# Side-chain swaps in a minibinder against a halobacterial TRAM domain

The target is a TRAM domain-containing protein from Halobacteria.

Target sequence: MAADLPNRDELVQGMTVEIEQENGDRIRGEVGVILTDERTHPEGILVKVKSGAQGRVKRIGPDL

Starting minibinder sequence: HLIEELRRLRARYREFLRRARELVRRDPSVAWVYDTHREQYRKLLQFLRESARTASEEELREKVELYRMNAEIARELIEEIEEELRRAQ

Folding the sequences together gives this model.
């Protein structure tokens, strides 16, 4: 459920995340900027990764 | 107190914007760094101008946390790009 998506506090600087873009594609990258003002979001925290791609964080971890 | 921290973060963002603009001139592929931080800076300016004095202490803490995290992420990213450009000289 949405309540178990990573929240903002779980995003450390330089962390690799899996994001889901608006078109449904999942990509991986290091967090480049956090765009969601709230600590939690039911669809996931909105970020841009270092490539410039934007999406909602669905998973975090070193070995995505 | 928290508003003062946001003002310090505003100054950090202004400096990062200056640095990012110079990097985009040398490497246009990083334009999103400048564009995104300019938007975050504009949002911070608007918040300080219009909302900060009436915001709750909790909302102020959330803003401080967000902008601190983003400022540190931006610093690391800008330093990485600067180092890459130095090695290319």
């Amino acid at each position: 459920m949405a309540a178990d998506l990573p929240n903002r506090d779980e995003l450390v600087q330089g962390m690799t995340v899996e994001i889901e873009q608006e078109n449904g594609d999942r990509i991986r990258g290091e967090v480049g900027v956090i765009l969601t003002d709230e600590r939690t979001h039911p669809e996931g925290i909105l970020v841009k990764v270092k490539s410039g791609a934007q999406g909602r964080v669905k998973r975090i971890g070193p070995d995505l | 107190h928290l508003i003062e921290e946001l003002r310090r973060l505003r100054a950090r963002y202004r400096e990062f914007l200056r640095r990012a603009r110079e990097l985009v001139r040398r490497d246009p592929s990083v334009a999103w760094v400048y564009d995104t931080h300019r938007e975050q800076y504009r949002k911070l300016l608007q918040f300080l101008r219009e909302s900060a004095r009436t915001a709750s202490e909790e909302e102020l803490r959330e803003k401080v946390e967000l902008y601190r995290m983003n400022a540190e992420i931006a610093r690391e990213l800008i330093e990485e790009i600067e180092e890459e450009l130095r090695r290319a000289q």

All structures and binding effects described here are computed predictions, and none is an experimental measurement.

1. For the binder swap N70F, predicted binding is lower than for the parent, meaning the best design so far, here the starting sequence. In the parent, N70 on helix 3 rests against target I34 and hydrogen-bonds to its backbone. The variant cannot be placed reliably on the target, but phenylalanine is unable to make that bond and may be too large for the space.

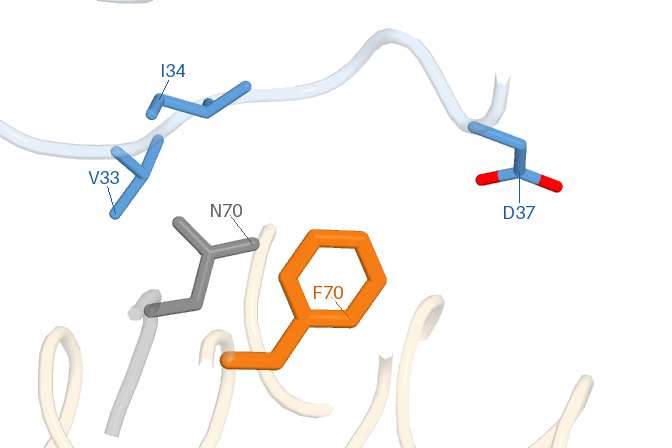
The N70F swap beside target V33, I34 and D37, with the old side chain in gray, the new one in orange and target residues in blue. The close-ups each come from a single predicted structure, whose polar contacts are dashed; only those that persist from model to model count as bonds in the text.

2. The T36V/N70I variant is predicted to be a much weaker binder than the parent. Binder T36, on helix 2, touches target V33 and hydrogen-bonds to target K48. Both swaps replace a hydrogen-bonding group with hydrocarbon, which may be why no dependable bound arrangement emerges. Their separate costs are unknown.

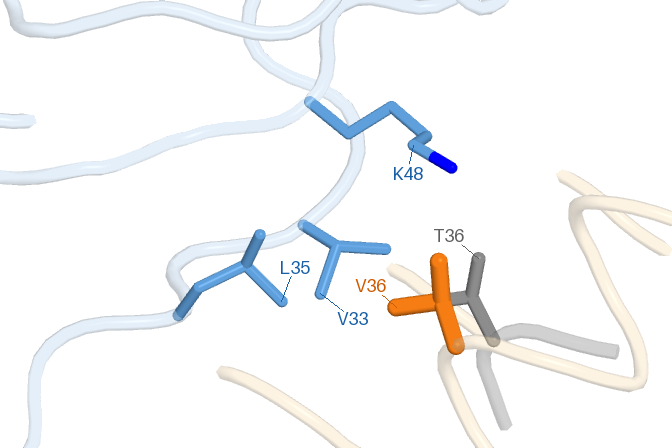
The T36V swap with target V33, L35 and K48.

3. Next to the parent, the E65N/E80T variant is expected to bind worse. These helix 3 glutamates form salt bridges, E65 with target R8 and E80 with target K50, although E65 also lies near the acidic target D9. The variant's placement is uncertain, but losing both attractions plausibly outweighs relieving that repulsion.

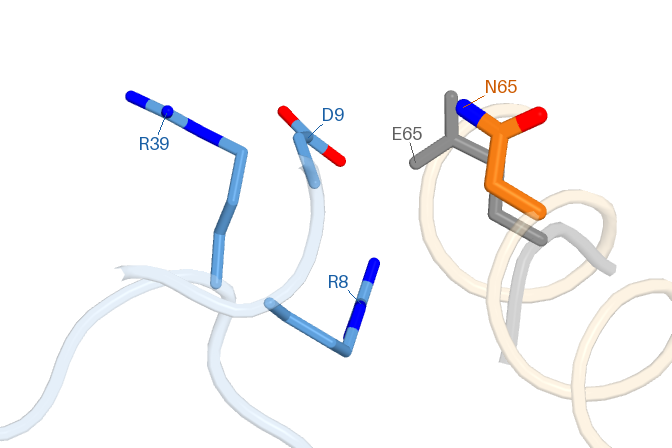
The E65N swap with target R8, D9 and R39.

4. With N70V and E76Y, modelled binding suffers badly. In the parent, E76 on helix 3 lies against target Q13. Without a trustworthy structure for the variant, the tyrosine's role is unclear. Valine, like the earlier replacements for binder N70, has no side-chain group that could bond to the backbone of target I34.

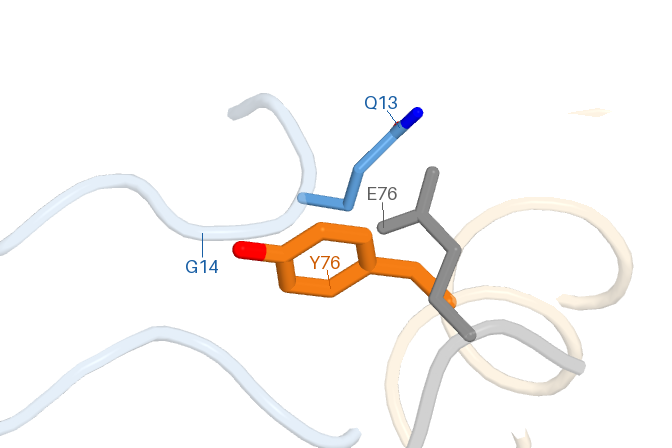
The E76Y swap with target Q13 and G14.

5. The E62N variant is predicted to bind far more avidly than the parent. Binder E62, on helix 3, forms salt bridges with target R8 and R39. Asparagine gives these up, yet still leans on target R39 and makes hydrogen bonds to R8 and the backbone of D37. A short amide can donate a hydrogen bond where a carboxylate cannot, and this apparently suits the target loop better than charge pairing does. E62N is carried forward in the new parent.

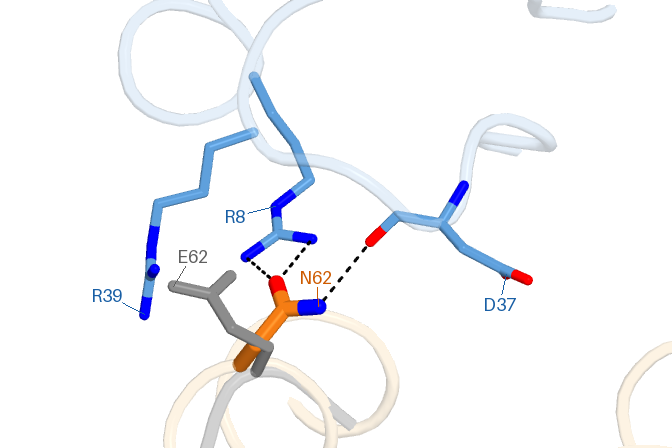
The E62N swap with target R8, D37 and R39.

6. For I73A, computed binding is much lower. Binder I73, on helix 3, fits against target Q13, V31, G32 and I34, whereas alanine reaches only Q13. Added contacts from binder W32 and T36 do not make up the difference, suggesting that this largely nonpolar patch needs a substantial hydrophobic side chain over it.

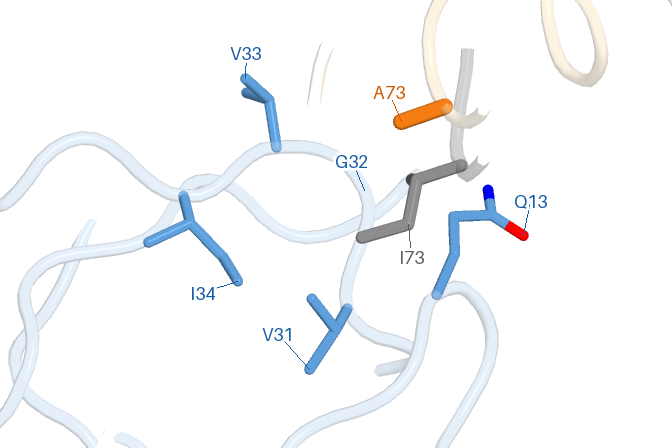
The I73A swap with target Q13, V31, G32, V33 and I34.

7. The E80R variant is modelled as a weaker binder than the parent. Binder E80 pairs with target K50 while sitting near the acidic target E30. Arginine ends the repulsion from E30, but breaks the salt bridge and puts a positive charge beside K50. The lysine seems to be the more important neighbor.

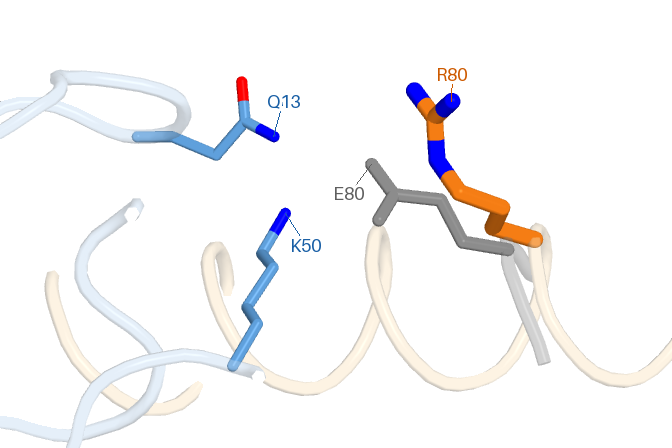
The E80R swap with target Q13 and K50.

8. Next to the parent, the I73A/E76V variant is predicted to bind worse. Binder A73 again loses target V31, G32 and I34, while V76 stays against target Q13 without the hydrogen bond that E76 makes in this parent. The drop is smaller than for I73A alone, hinting that valine helps in this setting, though the contacts do not show why.

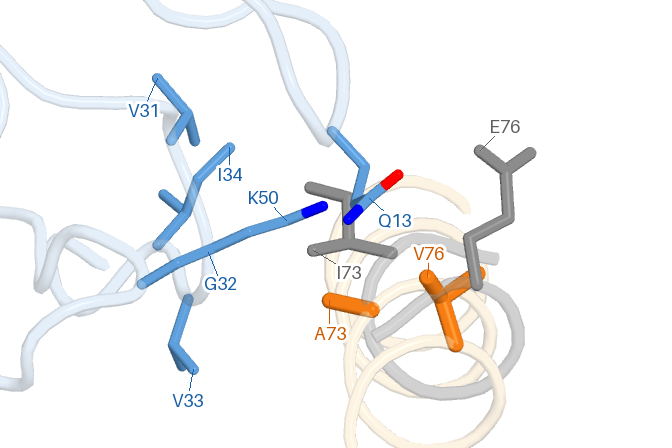
The I73A and E76V swaps with target Q13, V31 to I34, and K50.

9. With W32Y and E58K, predicted binding falls sharply. Binder W32, on helix 2, spreads over target K48, K50 and G52, but the smaller tyrosine ring retains only G52. On helix 3, E58 merely grazes target R39, and K58 finds no lasting partner. Binder T36, H37 and Q40 gain contacts, while N62 loses its hydrogen bonds and L66 parts from target R8. The interface appears to shift, and either swap could be responsible.

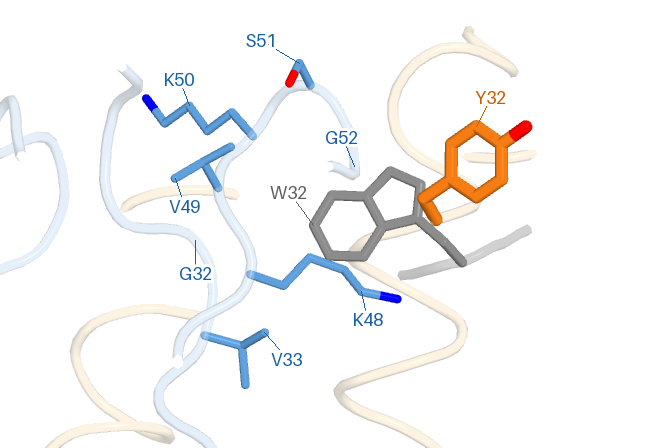
The W32Y swap with target G32, V33 and K48 to G52.

10. The L66M/E80N variant is expected to bind far less avidly than the parent. Binder L66, on helix 3, sits against target R8 and I34, whereas methionine lies against target T36 and D37. Binder N80 only brushes target K50, with no salt bridge. Binder N62 also loses its backbone bond to target D37, and E65 its pairing with target R39, so several losses probably contribute.

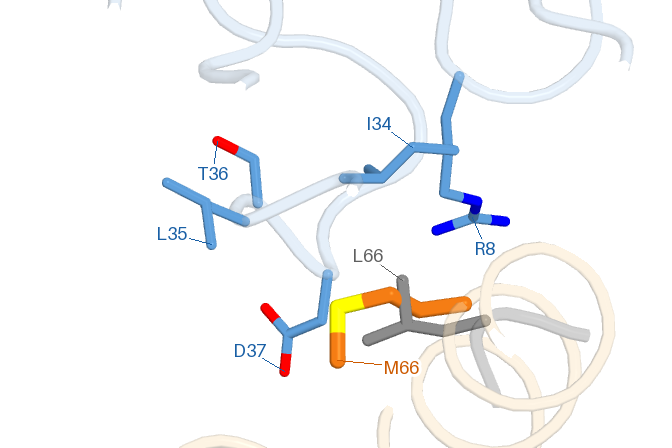
The L66M swap with target R8 and I34 to D37.

11. For R61L, predicted binding is essentially steady, and the parent is kept. Arginine and leucine alike make only glancing contact with target R39, so this helix 3 position seems peripheral. The salt bridge from binder K63 to target D37 disappears and binder W32 gains contact with target S51, changes that are presumably minor or offsetting.

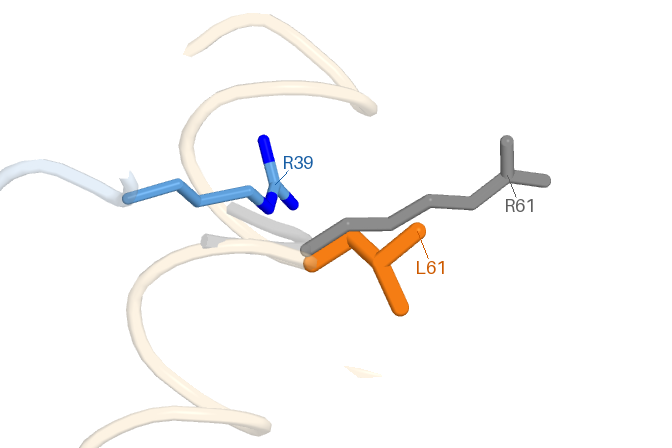
The R61L swap with target R39.

12. The N62Y/N70F variant is computed to be a much weaker binder than the parent. The two asparagines bond to the target backbone, at D37 and I34 respectively. No reliable complex is obtained with aromatic rings in their place, consistent with a need for compact polar groups where the binder approaches the target's main chain.

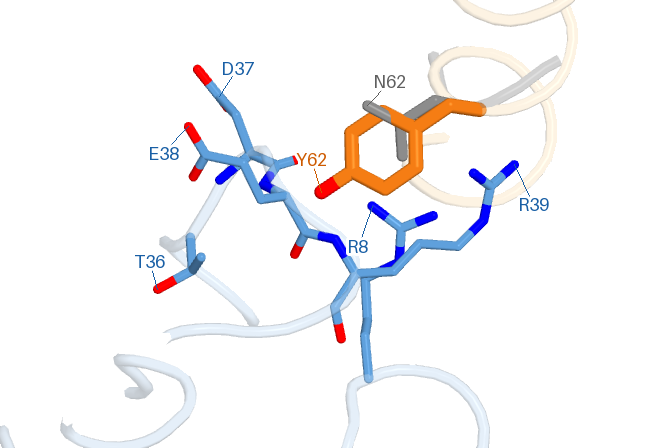
The N62Y swap, overlaid on the parent's pose, with target R8 and T36 to R39.

13. Next to the parent, the E65D variant is predicted to bind about equally well, and the swap is not retained. Binder E65 pairs with target R8 and R39, and the shorter aspartate keeps only R39. It also escapes the like charge of target D9, which may balance the lost bridge.

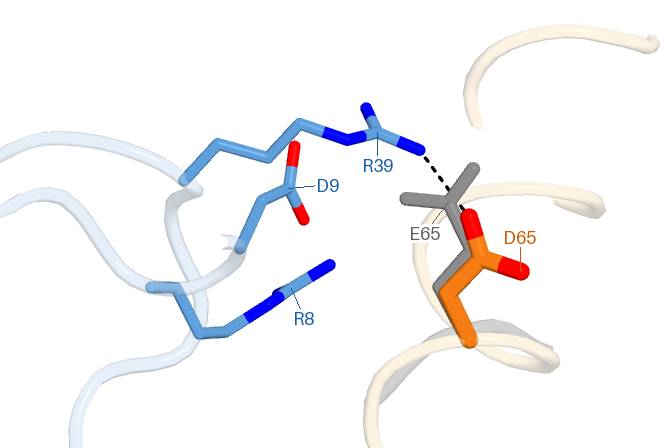
The E65D swap with target R8, D9 and R39.

14. With T36L and E80H, modelled binding suffers greatly. Binder L36 touches target V33, L35 and K48 but lacks threonine's hydrogen bond to K48. Binder H80 makes no persistent contact, so the bridge to target K50 is gone. The wider packing apparently fails to repay these polar losses, although neither swap is tested alone.

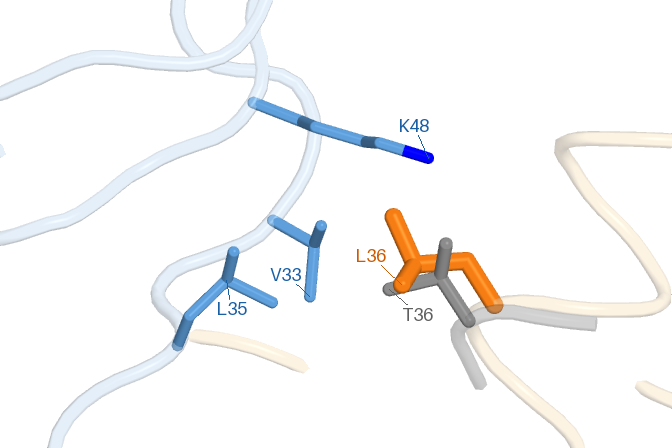
The T36L swap with target V33, L35 and K48.

15. The W32N/L66D variant is expected to bind far less avidly than the parent. Small polar groups replace the ring that covers target K48, K50 and G52 and the leucine that meets target R8 and I34. The bound position is unresolved. Lost hydrophobic packing is a likely cause, perhaps compounded by an acid placed near target D37.

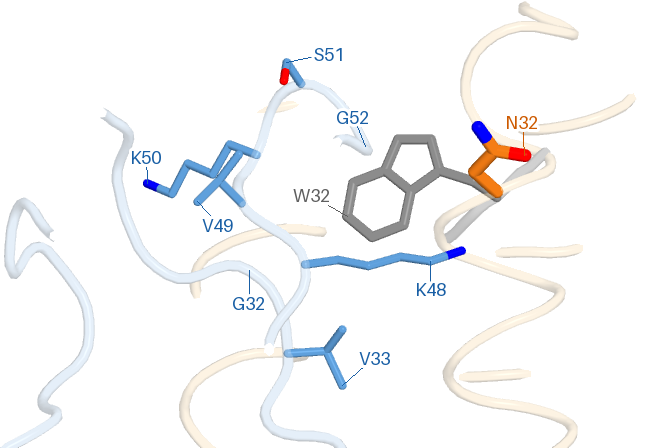
The W32N swap, overlaid on the parent's pose, with target G32, V33 and K48 to G52.

16. For L66F with E76V, predicted binding is higher, and both swaps are kept. Binder F66 holds leucine's contacts with target R8 and I34 and extends over L35, T36 and D37, spanning what leucine and methionine each cover in part. Binder V76 remains against target Q13 without a hydrogen bond. Elsewhere, binder Q40 bonds to the backbone of target I34 and binder M69 meets target D9, while binder T36 loses its bond to target K48. The broad ring is a plausible source of the gain, but step 8 suggests that valine may contribute too.

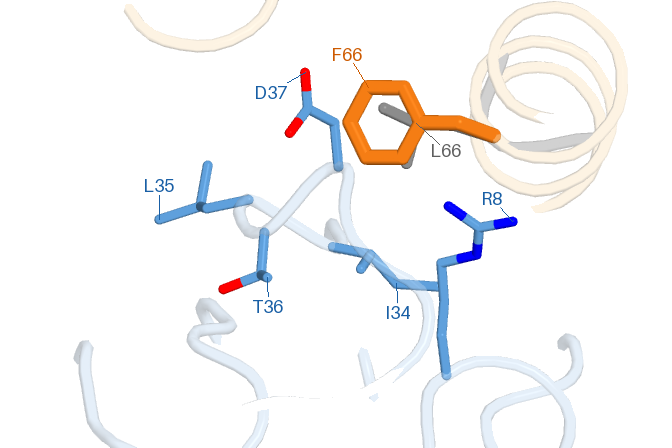
The L66F swap with target R8 and I34 to D37.

The best design overall carries E62N, L66F and E76V. Its interface is modelled with confidence, and it is predicted to bind far better than the starting design.

Final sequence: HLIEELRRLRARYREFLRRARELVRRDPSVAWVYDTHREQYRKLLQFLRESARTASEEELRNKVEFYRMNAEIARVLIEEIEEELRRAQ

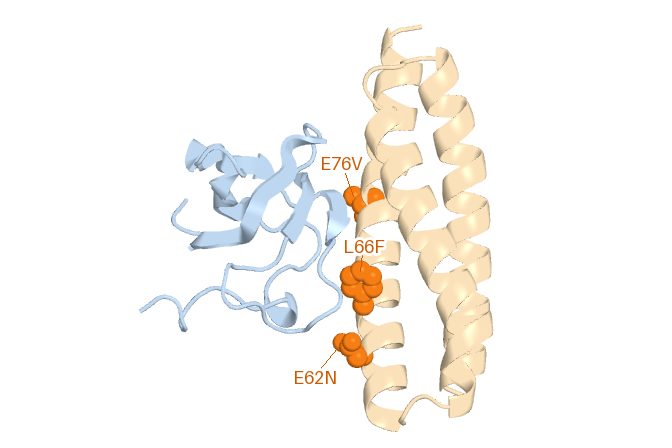
The whole final complex, with the target in pale blue, the binder in pale orange and the side chains that differ from the start as orange spheres.

Against this target, the predictions favor a binder that combines hydrophobic packing around target I34 with hydrogen bonds to the nearby backbone. Helix 3 supplies most of this. Asparagine is favored at binder position 62, the clearest single gain, and at 70, where the two reach the backbone of target D37 and I34 respectively. Position 73 calls for a sizeable hydrophobic side chain such as isoleucine, and F66 with V76 is favored as a pair. On helix 2, the large ring of W32 and the small polar T36 appear worth keeping, though that evidence comes only from paired swaps.

An acid is favored at binder position 80, facing target K50. Position 65 accepts either acid, and position 61 tolerates leucine. The predictions argue against hydrophobic replacements for N70, trimming I73 to alanine, reversing the charge of E80, or placing small polar residues at both 32 and 66. They also suggest that a salt bridge is not always the best use of a position: beside target R8 and R39, a neutral amide at 62 that reaches the backbone is preferred to glutamate.